# Point mutations in a nanobody against a TfoX C-terminal domain

The target is a TfoX C-terminal domain-containing protein from Alienimonas.

Target sequence: MSDLATLPHLDETAVRLLKKAGIDSAAALREAGAADAFNAVKAHGLQPSEDLLWAIEGALTGTEPHDLSADRRNDLLHQTGELLS

Starting nanobody, numbered sequentially along the chain: QVQLQQSGGGLVQAGGSLRLSCAASGRTYSYPVIGWFRQAPGKEREFVGGIYGSRSFTTYADSVRGRFTISRDDAKATVYLQMNSLKPEDTAVYYCATLNFSRGGSSSGRDLIWGQGTQVTVSS

Computed backbone of the complex, before any changes:
């Protein structure tokens, strides 16, 4: 069993997507960071929503996804190409 | 738009090594996300490994972990796939791919930009 399930805010779908992208432990997710993990999911041909991005950041920081600051959210959107370049 | 030019590949004996290159041009980011995929005859294309972000985070398929290494030379905008301890089952056309960041909003793997492919043949 992957220890990703020990992190807050990651539901079963998020864990499955991360594992399909080759991120199968909490340590690997922390090494990647939220933006790189999200981009890994996208690079595997999966179709993650922005909710996954917020869930990963929340899991890594111990923050409710809806409580992430606007500045942090915008930074993550830029790093993942979710904002127009 | 980003274009990917692949080089390397060829015929090698089992146990040998090859290095593939994937050079990006036209990109607007310093740290291109590059995934490597391969497709053997009669099989579906499968993920091999990828490199992501400024910290060069890498992932690998279980079948190649420990044998293949991905690295990046940012000055040349080039990503390399170093393949060691090659086996006949590694024989495939290898493709690099990157995310298409030219559109806003959520993007999917359907928006990947692909290199032209390079043949790797491993003889027993």
């Amino acid at each position: 069993m992957s220890d990703l399930a020990t992190l807050p805010h990651l539901d079963e779908t998020a864990v499955r997507l991360l594992k399909k992208a080759g991120i199968d432990s909490a340590a690997a997710l922390r090494e990647a960071g939220a933006a790189d993990a999200f981009n890994a999911v996208k690079a595997h041909g999966l179709q993650p929503s922005e909710d996954l991005l917020w869930a990963i950041e929340g899991a890594l920081t111990g923050t409710e996804p809806h409580d992430l600051s606007a500045d942090r959210r915008n930074d993550l959107l830029h790093q993942t190409g979710e904002l127009l370049s | 738009q980003v274009q990917l030019q692949q080089s390397g590949g060829g015929l090698v004996q089992a146990g040998g090594s090859l290095r593939l290159s994937c050079a990006a041009s036209g990109r607007t980011y310093s740290y291109p996300v590059i995934g490597w995929f391969r497709q053997a005859p009669g099989k579906e294309r499968e993920f091999v490994g990828g490199i992501y972000g400024s910290r060069s985070f890498t992932t690998y398929a279980d079948s190649v972990r420990g044998r293949f290494t991905i690295s990046r030379d940012d000055a040349k905008a080039t990503v390399y796939l170093q393949m060691n301890s090659l086996k006949p089952e590694d024989t495939a056309v290898y493709y690099c791919a990157t995310l298409n960041f030219s559109r806003g909003g959520s993007s999917s793997g359907r928006d990947l930009i692909w290199g032209q492919g390079t043949q790797v043949t491993v003889s027993s």

All structures and binding effects here are model predictions, and experiments might show something different.

## 1. Arg110 to Tyr

Arg110, in the nanobody's CDR3 loop, rests against target Gln47. Mutating it to Tyr is predicted to be neutral for binding, so the starting design remains the template, the best design so far. The ring reaches target Lys42 as well as Gln47, but nanobody Gly105 loses a backbone hydrogen bond to target Glu82. The gain and loss may cancel.

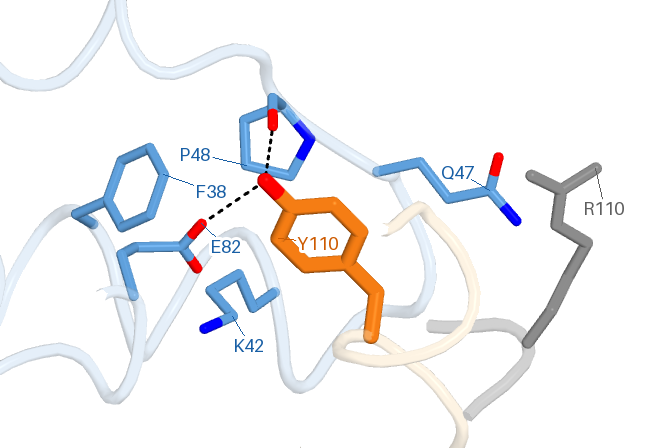
Arg110 to Tyr near target Lys42, Gln47 and Glu82, with the old side chain in gray, the new one in orange and target residues in blue. Only one of the repeated predictions is pictured each time, with dashes for its possible hydrogen bonds; the description keeps to bonds found in a majority of the models.

## 2. Tyr52 to His

Tyr52, in CDR2, lies against target Asp36, Ala40 and Ala43. What His produces here is weaker predicted binding, and the template is retained. The mutant has no reliable pose from which to read contacts. A smaller, more polar ring probably covers the alanine methyl groups less well.

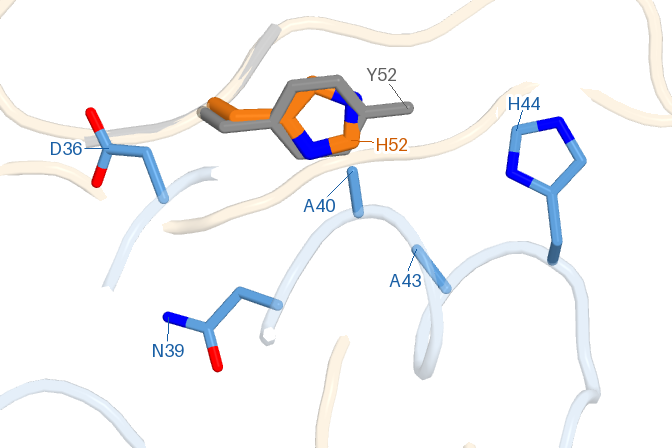
Tyr52 to His, with target Asp36, Ala40 and Ala43.

## 3. Phe57 to Tyr

Phe57, also in CDR2, contacts target Ile23, Glu31 and Ala32. Introduced into the template, Tyr produces a large predicted gain in binding, and this mutant becomes the new template.

Tyr57 keeps those contacts and adds both packing and a backbone hydrogen bond with target Asp36. Nanobody Tyr52 and Ser54 gain backbone hydrogen bonds to target Asn39 and Asp36, respectively, and Ser54 also bonds to target Gln79. Nanobody Thr59 lets go of target Gly22. The mutation adds only a hydroxyl, yet bonds appear along the loop, which suggests that CDR2 as a whole seats better.

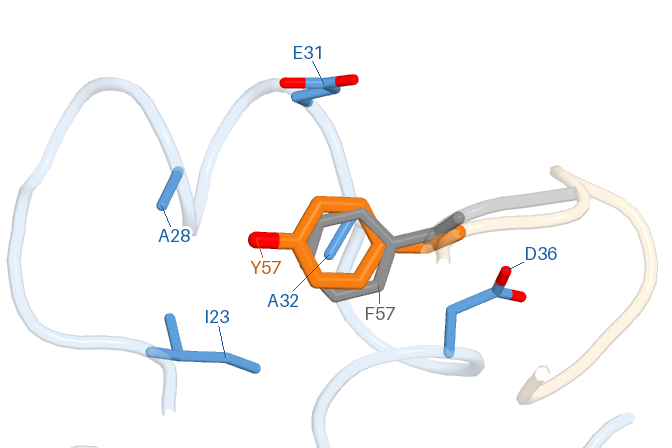
Phe57 to Tyr, with target Ile23, Glu31, Ala32 and Asp36.

## 4. Gly104 to Tyr

Gly104, in CDR3, only grazes target Leu84. Its mutation to Tyr is flagged for a large predicted loss of affinity and is dropped. No dependable pose emerges. Glycine allows backbone turns that other residues resist, so Tyr may distort the loop or simply lack room.

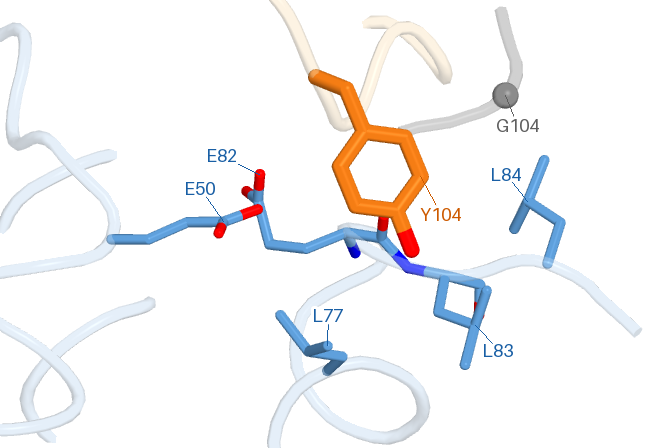
Gly104 to Tyr, overlaid on the template's pose near target Glu82, Leu83 and Leu84.

## 5. Tyr52 to Gln

In the current template, Tyr52 touches target Asp36, Asn39, Ala40 and Ala43 and makes a backbone hydrogen bond to Asn39. Gln is predicted to be highly unfavorable for binding, and Tyr stays. The mutant cannot be placed with confidence. Like His, Gln offers hydrogen bonding groups but less nonpolar surface, which this site appears to need.

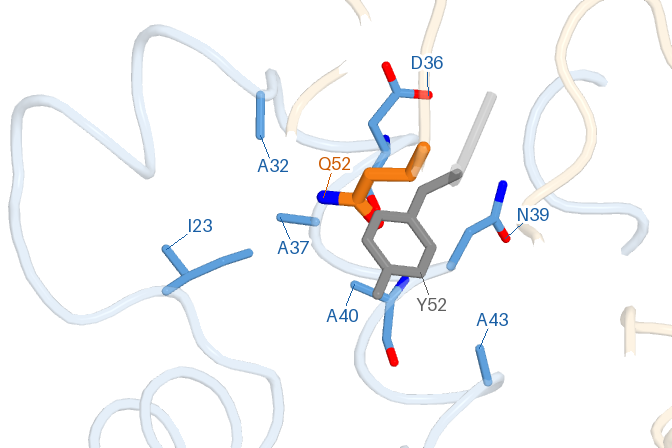
Tyr52 to Gln, with target Asp36, Asn39, Ala40 and Ala43.

## 6. Leu99 to Met

Leu99, in CDR3, sits against target Asn39 and Lys42. Changing it to Met yields much weaker modelled binding, leaving the template as it is. The pose is uncertain. Both residues are hydrophobic, so shape is the likelier cause: Met is longer, unbranched and more costly to hold still.

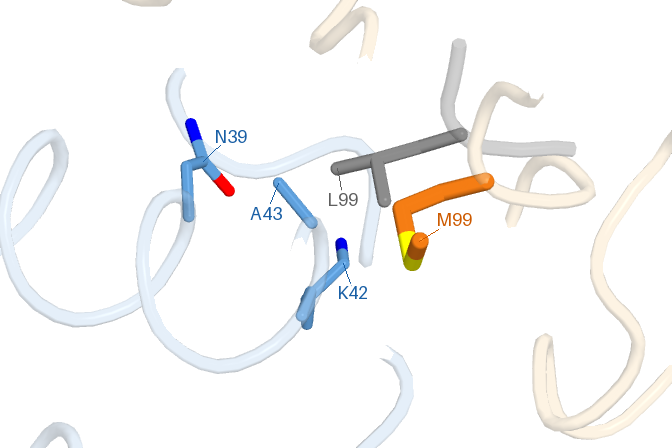
Leu99 to Met, with target Asn39, Lys42 and Ala43.

## 7. Leu112 to Asn

Leu112, in CDR3, has no consistent contact with the target in this template. Introducing Asn produces a large loss in computed binding, and the mutant is set aside. It has no trustworthy pose, and direct contacts do not explain the result. Leu112 may help support the loop through nonpolar packing.

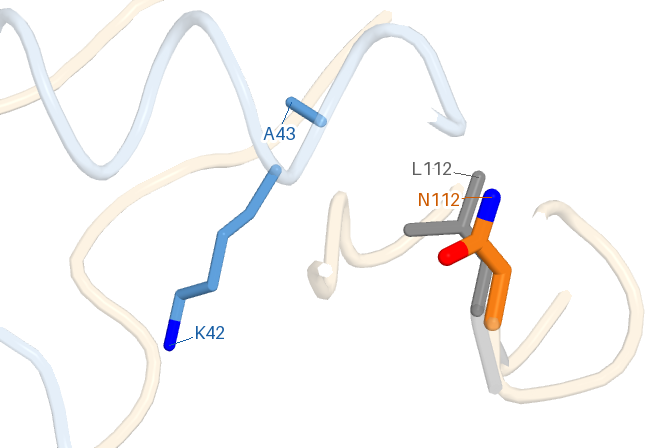
Leu112 to Asn, overlaid on the template's pose near target Lys42 and Ala43.

## 8. Tyr57 to Leu

Tyr57 covers target Ile23, Glu31, Ala32 and Asp36, with a backbone hydrogen bond to the last. The flag on Leu is a probable large loss of affinity in the model, so the template stands. No convincing pose is found. Leu is nonpolar but lacks the flat ring and hydroxyl, suggesting that hydrophobicity alone is insufficient.

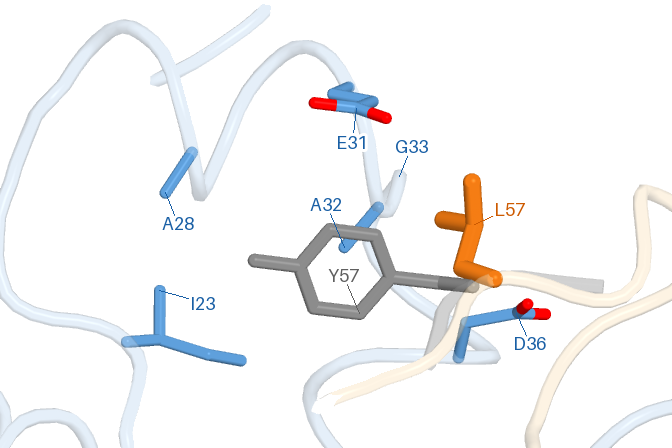
Tyr57 to Leu, overlaid on the template's pose near target Ile23, Glu31, Ala32 and Asp36.

## 9. Leu99 to Ile

Leu99 meets the target helix at Asn39 and Lys42. Mutation to Ile is predicted to be favorable for binding, and it joins Tyr57 in the template. Ile99 preserves both contacts and adds target Ala43. Ile is an isomer of Leu that branches nearer the backbone, and this compact shape seems to fit the helix better than either Leu or Met.

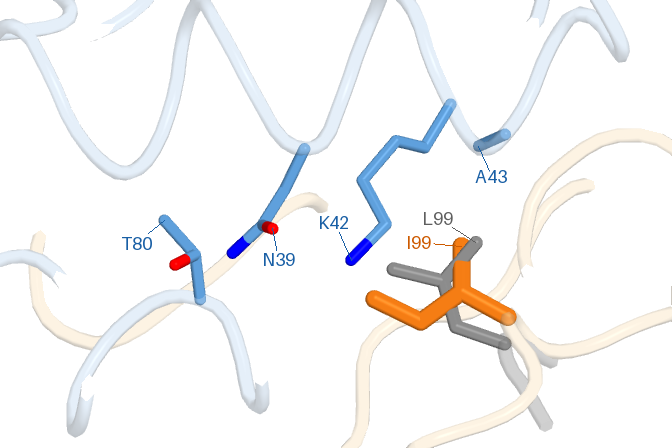
Leu99 to Ile, with target Asn39, Lys42 and Ala43.

## 10. Phe101 to Tyr

Phe101, in CDR3, leans on target Thr80, Gly81 and Leu84. What Tyr produces is essentially unaltered predicted binding, so Phe is kept. The new ring holds Gly81 and Leu84 but leaves Thr80. The same added hydroxyl that helps at position 57 apparently finds nothing useful to do here.

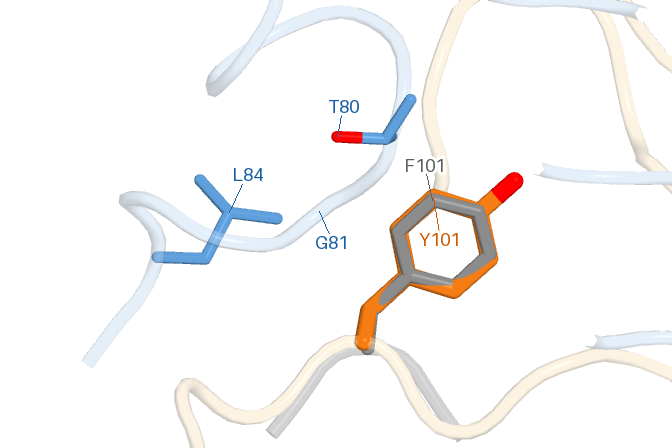
Phe101 to Tyr, with target Thr80, Gly81 and Leu84.

## 11. Val33 to Thr

Val33, in CDR1, abuts target Asn39. Introduced into the template, Thr produces a loss in predicted binding and is not carried forward. Thr33 still touches Asn39 and even forms a hydrogen bond with it. A hydroxyl must shed water to enter an interface, however, and the new bond may not repay that cost.

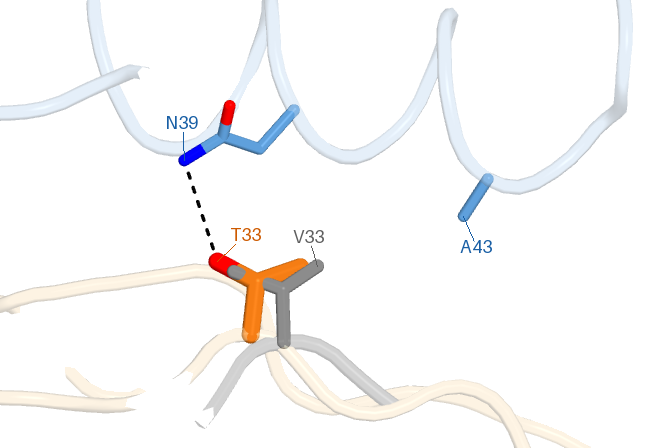
Val33 to Thr, with target Asn39 and Ala43.

## 12. Tyr31 to Met

Tyr31, in CDR1, makes no lasting contact with the target. Met is flagged for a large predicted drop in affinity, and the template is unchanged. Met31 makes no lasting contact either, but the pose shifts and nanobody Phe101 leaves target Thr80. That contact was lost at little cost in mutant 10, so it is unlikely to be the whole explanation. Tyr31 may instead brace the binding loops.

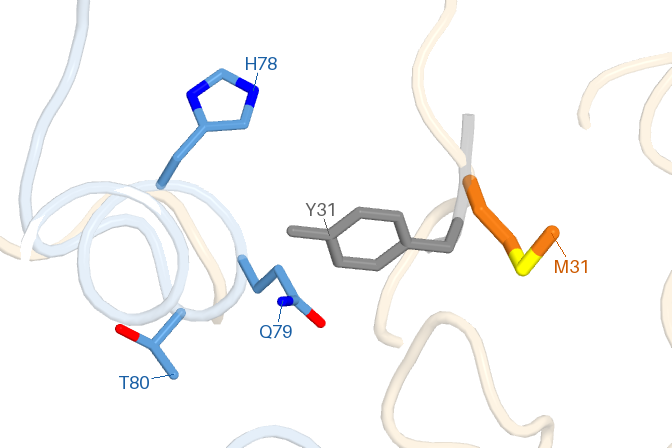
Tyr31 to Met, with target His78, Gln79 and Thr80.

## 13. Tyr52 to Glu

Tyr52 spans the target helix from Asp36 to Ala43. Glu is predicted to be strongly unfavorable for binding and is discarded. The mutant's placement is unreliable. Loss of the large ring is the likely cause shared with His and Gln, and a negative charge near target Asp36 may add repulsion.

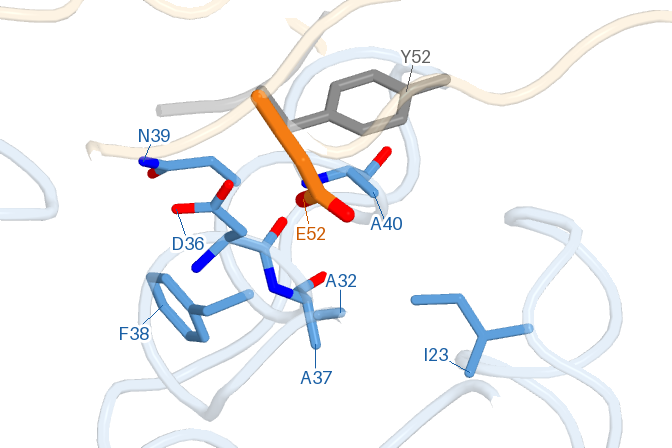
Tyr52 to Glu, overlaid on the template's pose near target Asp36, Asn39 and Ala40.

## 14. Tyr57 to Asn

Tyr57 bridges target Ile23, in a loop, and the helical residues Glu31, Ala32 and Asp36. With Asn, the result is far weaker computed binding, and Tyr remains.

Asn57 only brushes target Asp36, and the pose shifts. Nanobody Val33 picks up target Lys42 and Ala43, and nanobody Phe37 meets target His44, but the hydrogen bonds that Tyr52 and Ser54 gained in mutant 3 disappear. Asn is probably too small to hold CDR2 in place, and the new contacts do not appear to compensate.

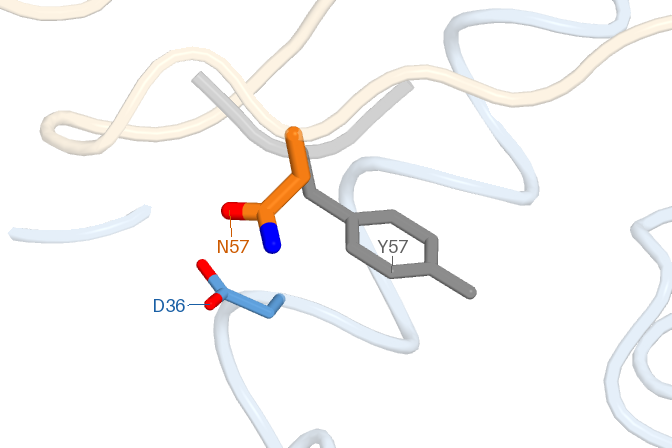
Tyr57 to Asn beside target Asp36, with the template overlaid on the mutant's pose.

## 15. Tyr57 to His

Tyr57 lays its ring across target Ile23, Glu31 and Ala32 and reaches Asp36. Introducing His produces a large predicted loss in binding, so the template is retained. No pose can be assigned with confidence. His is aromatic, but its ring may be too short and polar to span this patch.

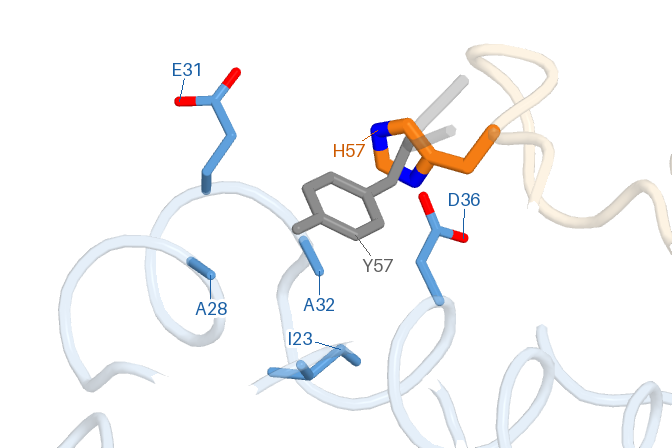
Tyr57 to His, with target Ile23, Glu31, Ala32 and Asp36.

## 16. Tyr57 to Trp

Tyr57 combines packing on that patch with a backbone hydrogen bond to target Asp36. The flag on Trp is a large expected loss of affinity, and the mutant is dropped. Trp57 touches the same target residues but lacks the hydrogen bond. Nanobody Ser54 also loses its bond to target Gln79, and nanobody Ser56 its backbone bond to Asp36. The larger ring probably nudges CDR2 out of hydrogen bonding position.

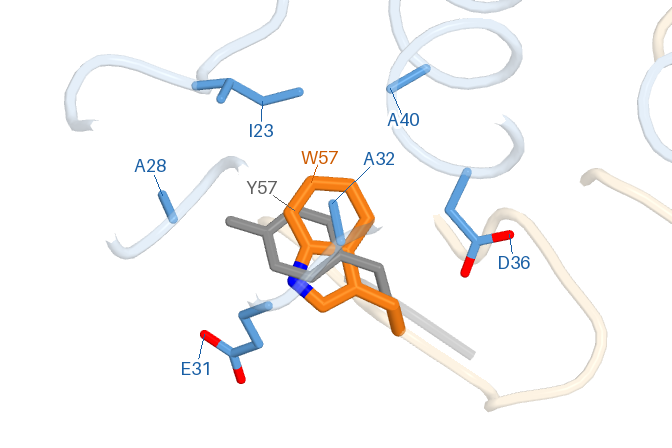
Tyr57 to Trp, with target Ile23, Glu31, Ala32 and Asp36.

## 17. Tyr57 to Ser

Tyr57 contacts target Ile23, Glu31, Ala32 and Asp36. Ser is predicted to be very unfavorable for binding, and Tyr is kept. The mutant has no well-defined pose. Ser carries a hydroxyl but has neither the reach nor the surface of the ring, and the site seems to need these features together.

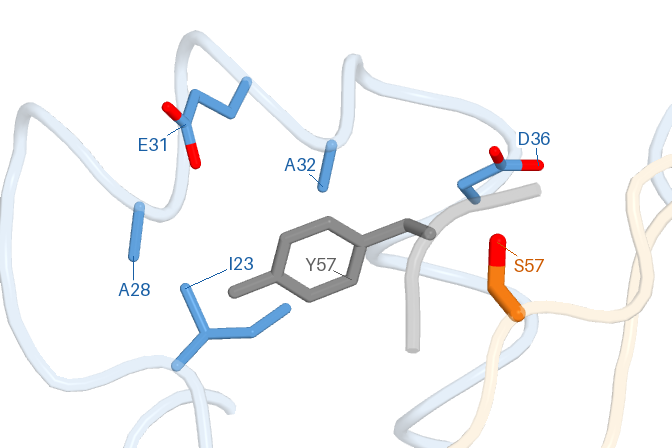
Tyr57 to Ser, with target Ile23, Glu31, Ala32 and Asp36.

## The resulting design

The best design is mutant 9, which carries Phe57 to Tyr and Leu99 to Ile. Its predicted binding is far better than that of the starting nanobody, and its interface is modelled with moderate confidence.

Final sequence: QVQLQQSGGGLVQAGGSLRLSCAASGRTYSYPVIGWFRQAPGKEREFVGGIYGSRSYTTYADSVRGRFTISRDDAKATVYLQMNSLKPEDTAVYYCATINFSRGGSSSGRDLIWGQGTQVTVSS

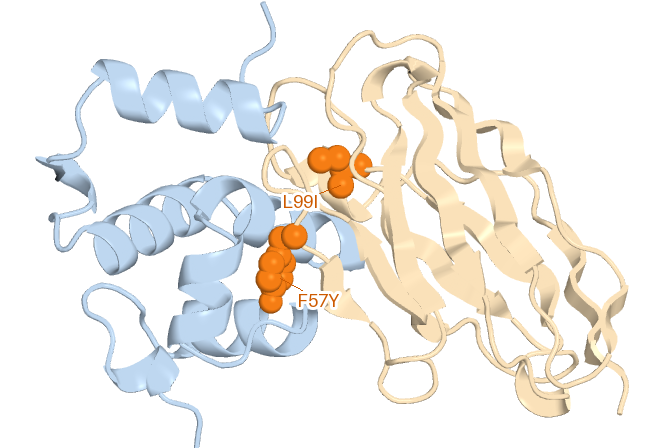
The final complex, with the target in pale blue, the nanobody in pale orange and the mutated side chains as orange spheres.

## What the target wants from a binder

The predictions favor a binder whose CDR2 fits closely around target Asp36, which makes backbone hydrogen bonds with nanobody Ser54, Arg55, Ser56 and Tyr57. Arg55 also bonds to the target backbone from Arg30 to Ala32. Two nanobody tyrosines flank this network: Tyr57 over target Ile23, Glu31 and Ala32, and Tyr52 over target Asn39, Ala40 and Ala43. Tyr is preferred to every alternative tried at both positions.

Against target Asn39, Lys42 and Ala43, the predictions favor compact, branched, nonpolar side chains, with Ile at nanobody position 99 and Val at 33. The edges appear more tolerant: nanobody position 101 accepts Phe or Tyr near target Leu84, and position 110 accepts Arg or Tyr near target Gln47.

The models argue against smaller replacements for either CDR2 tyrosine, Trp at 57, Met at 99 and Thr at 33. They also favor keeping nanobody Tyr31, Gly104 and Leu112, the last of which touches target Ala43 in the final design. Each makes little contact when mutated, yet the replacement tried carries a large predicted cost.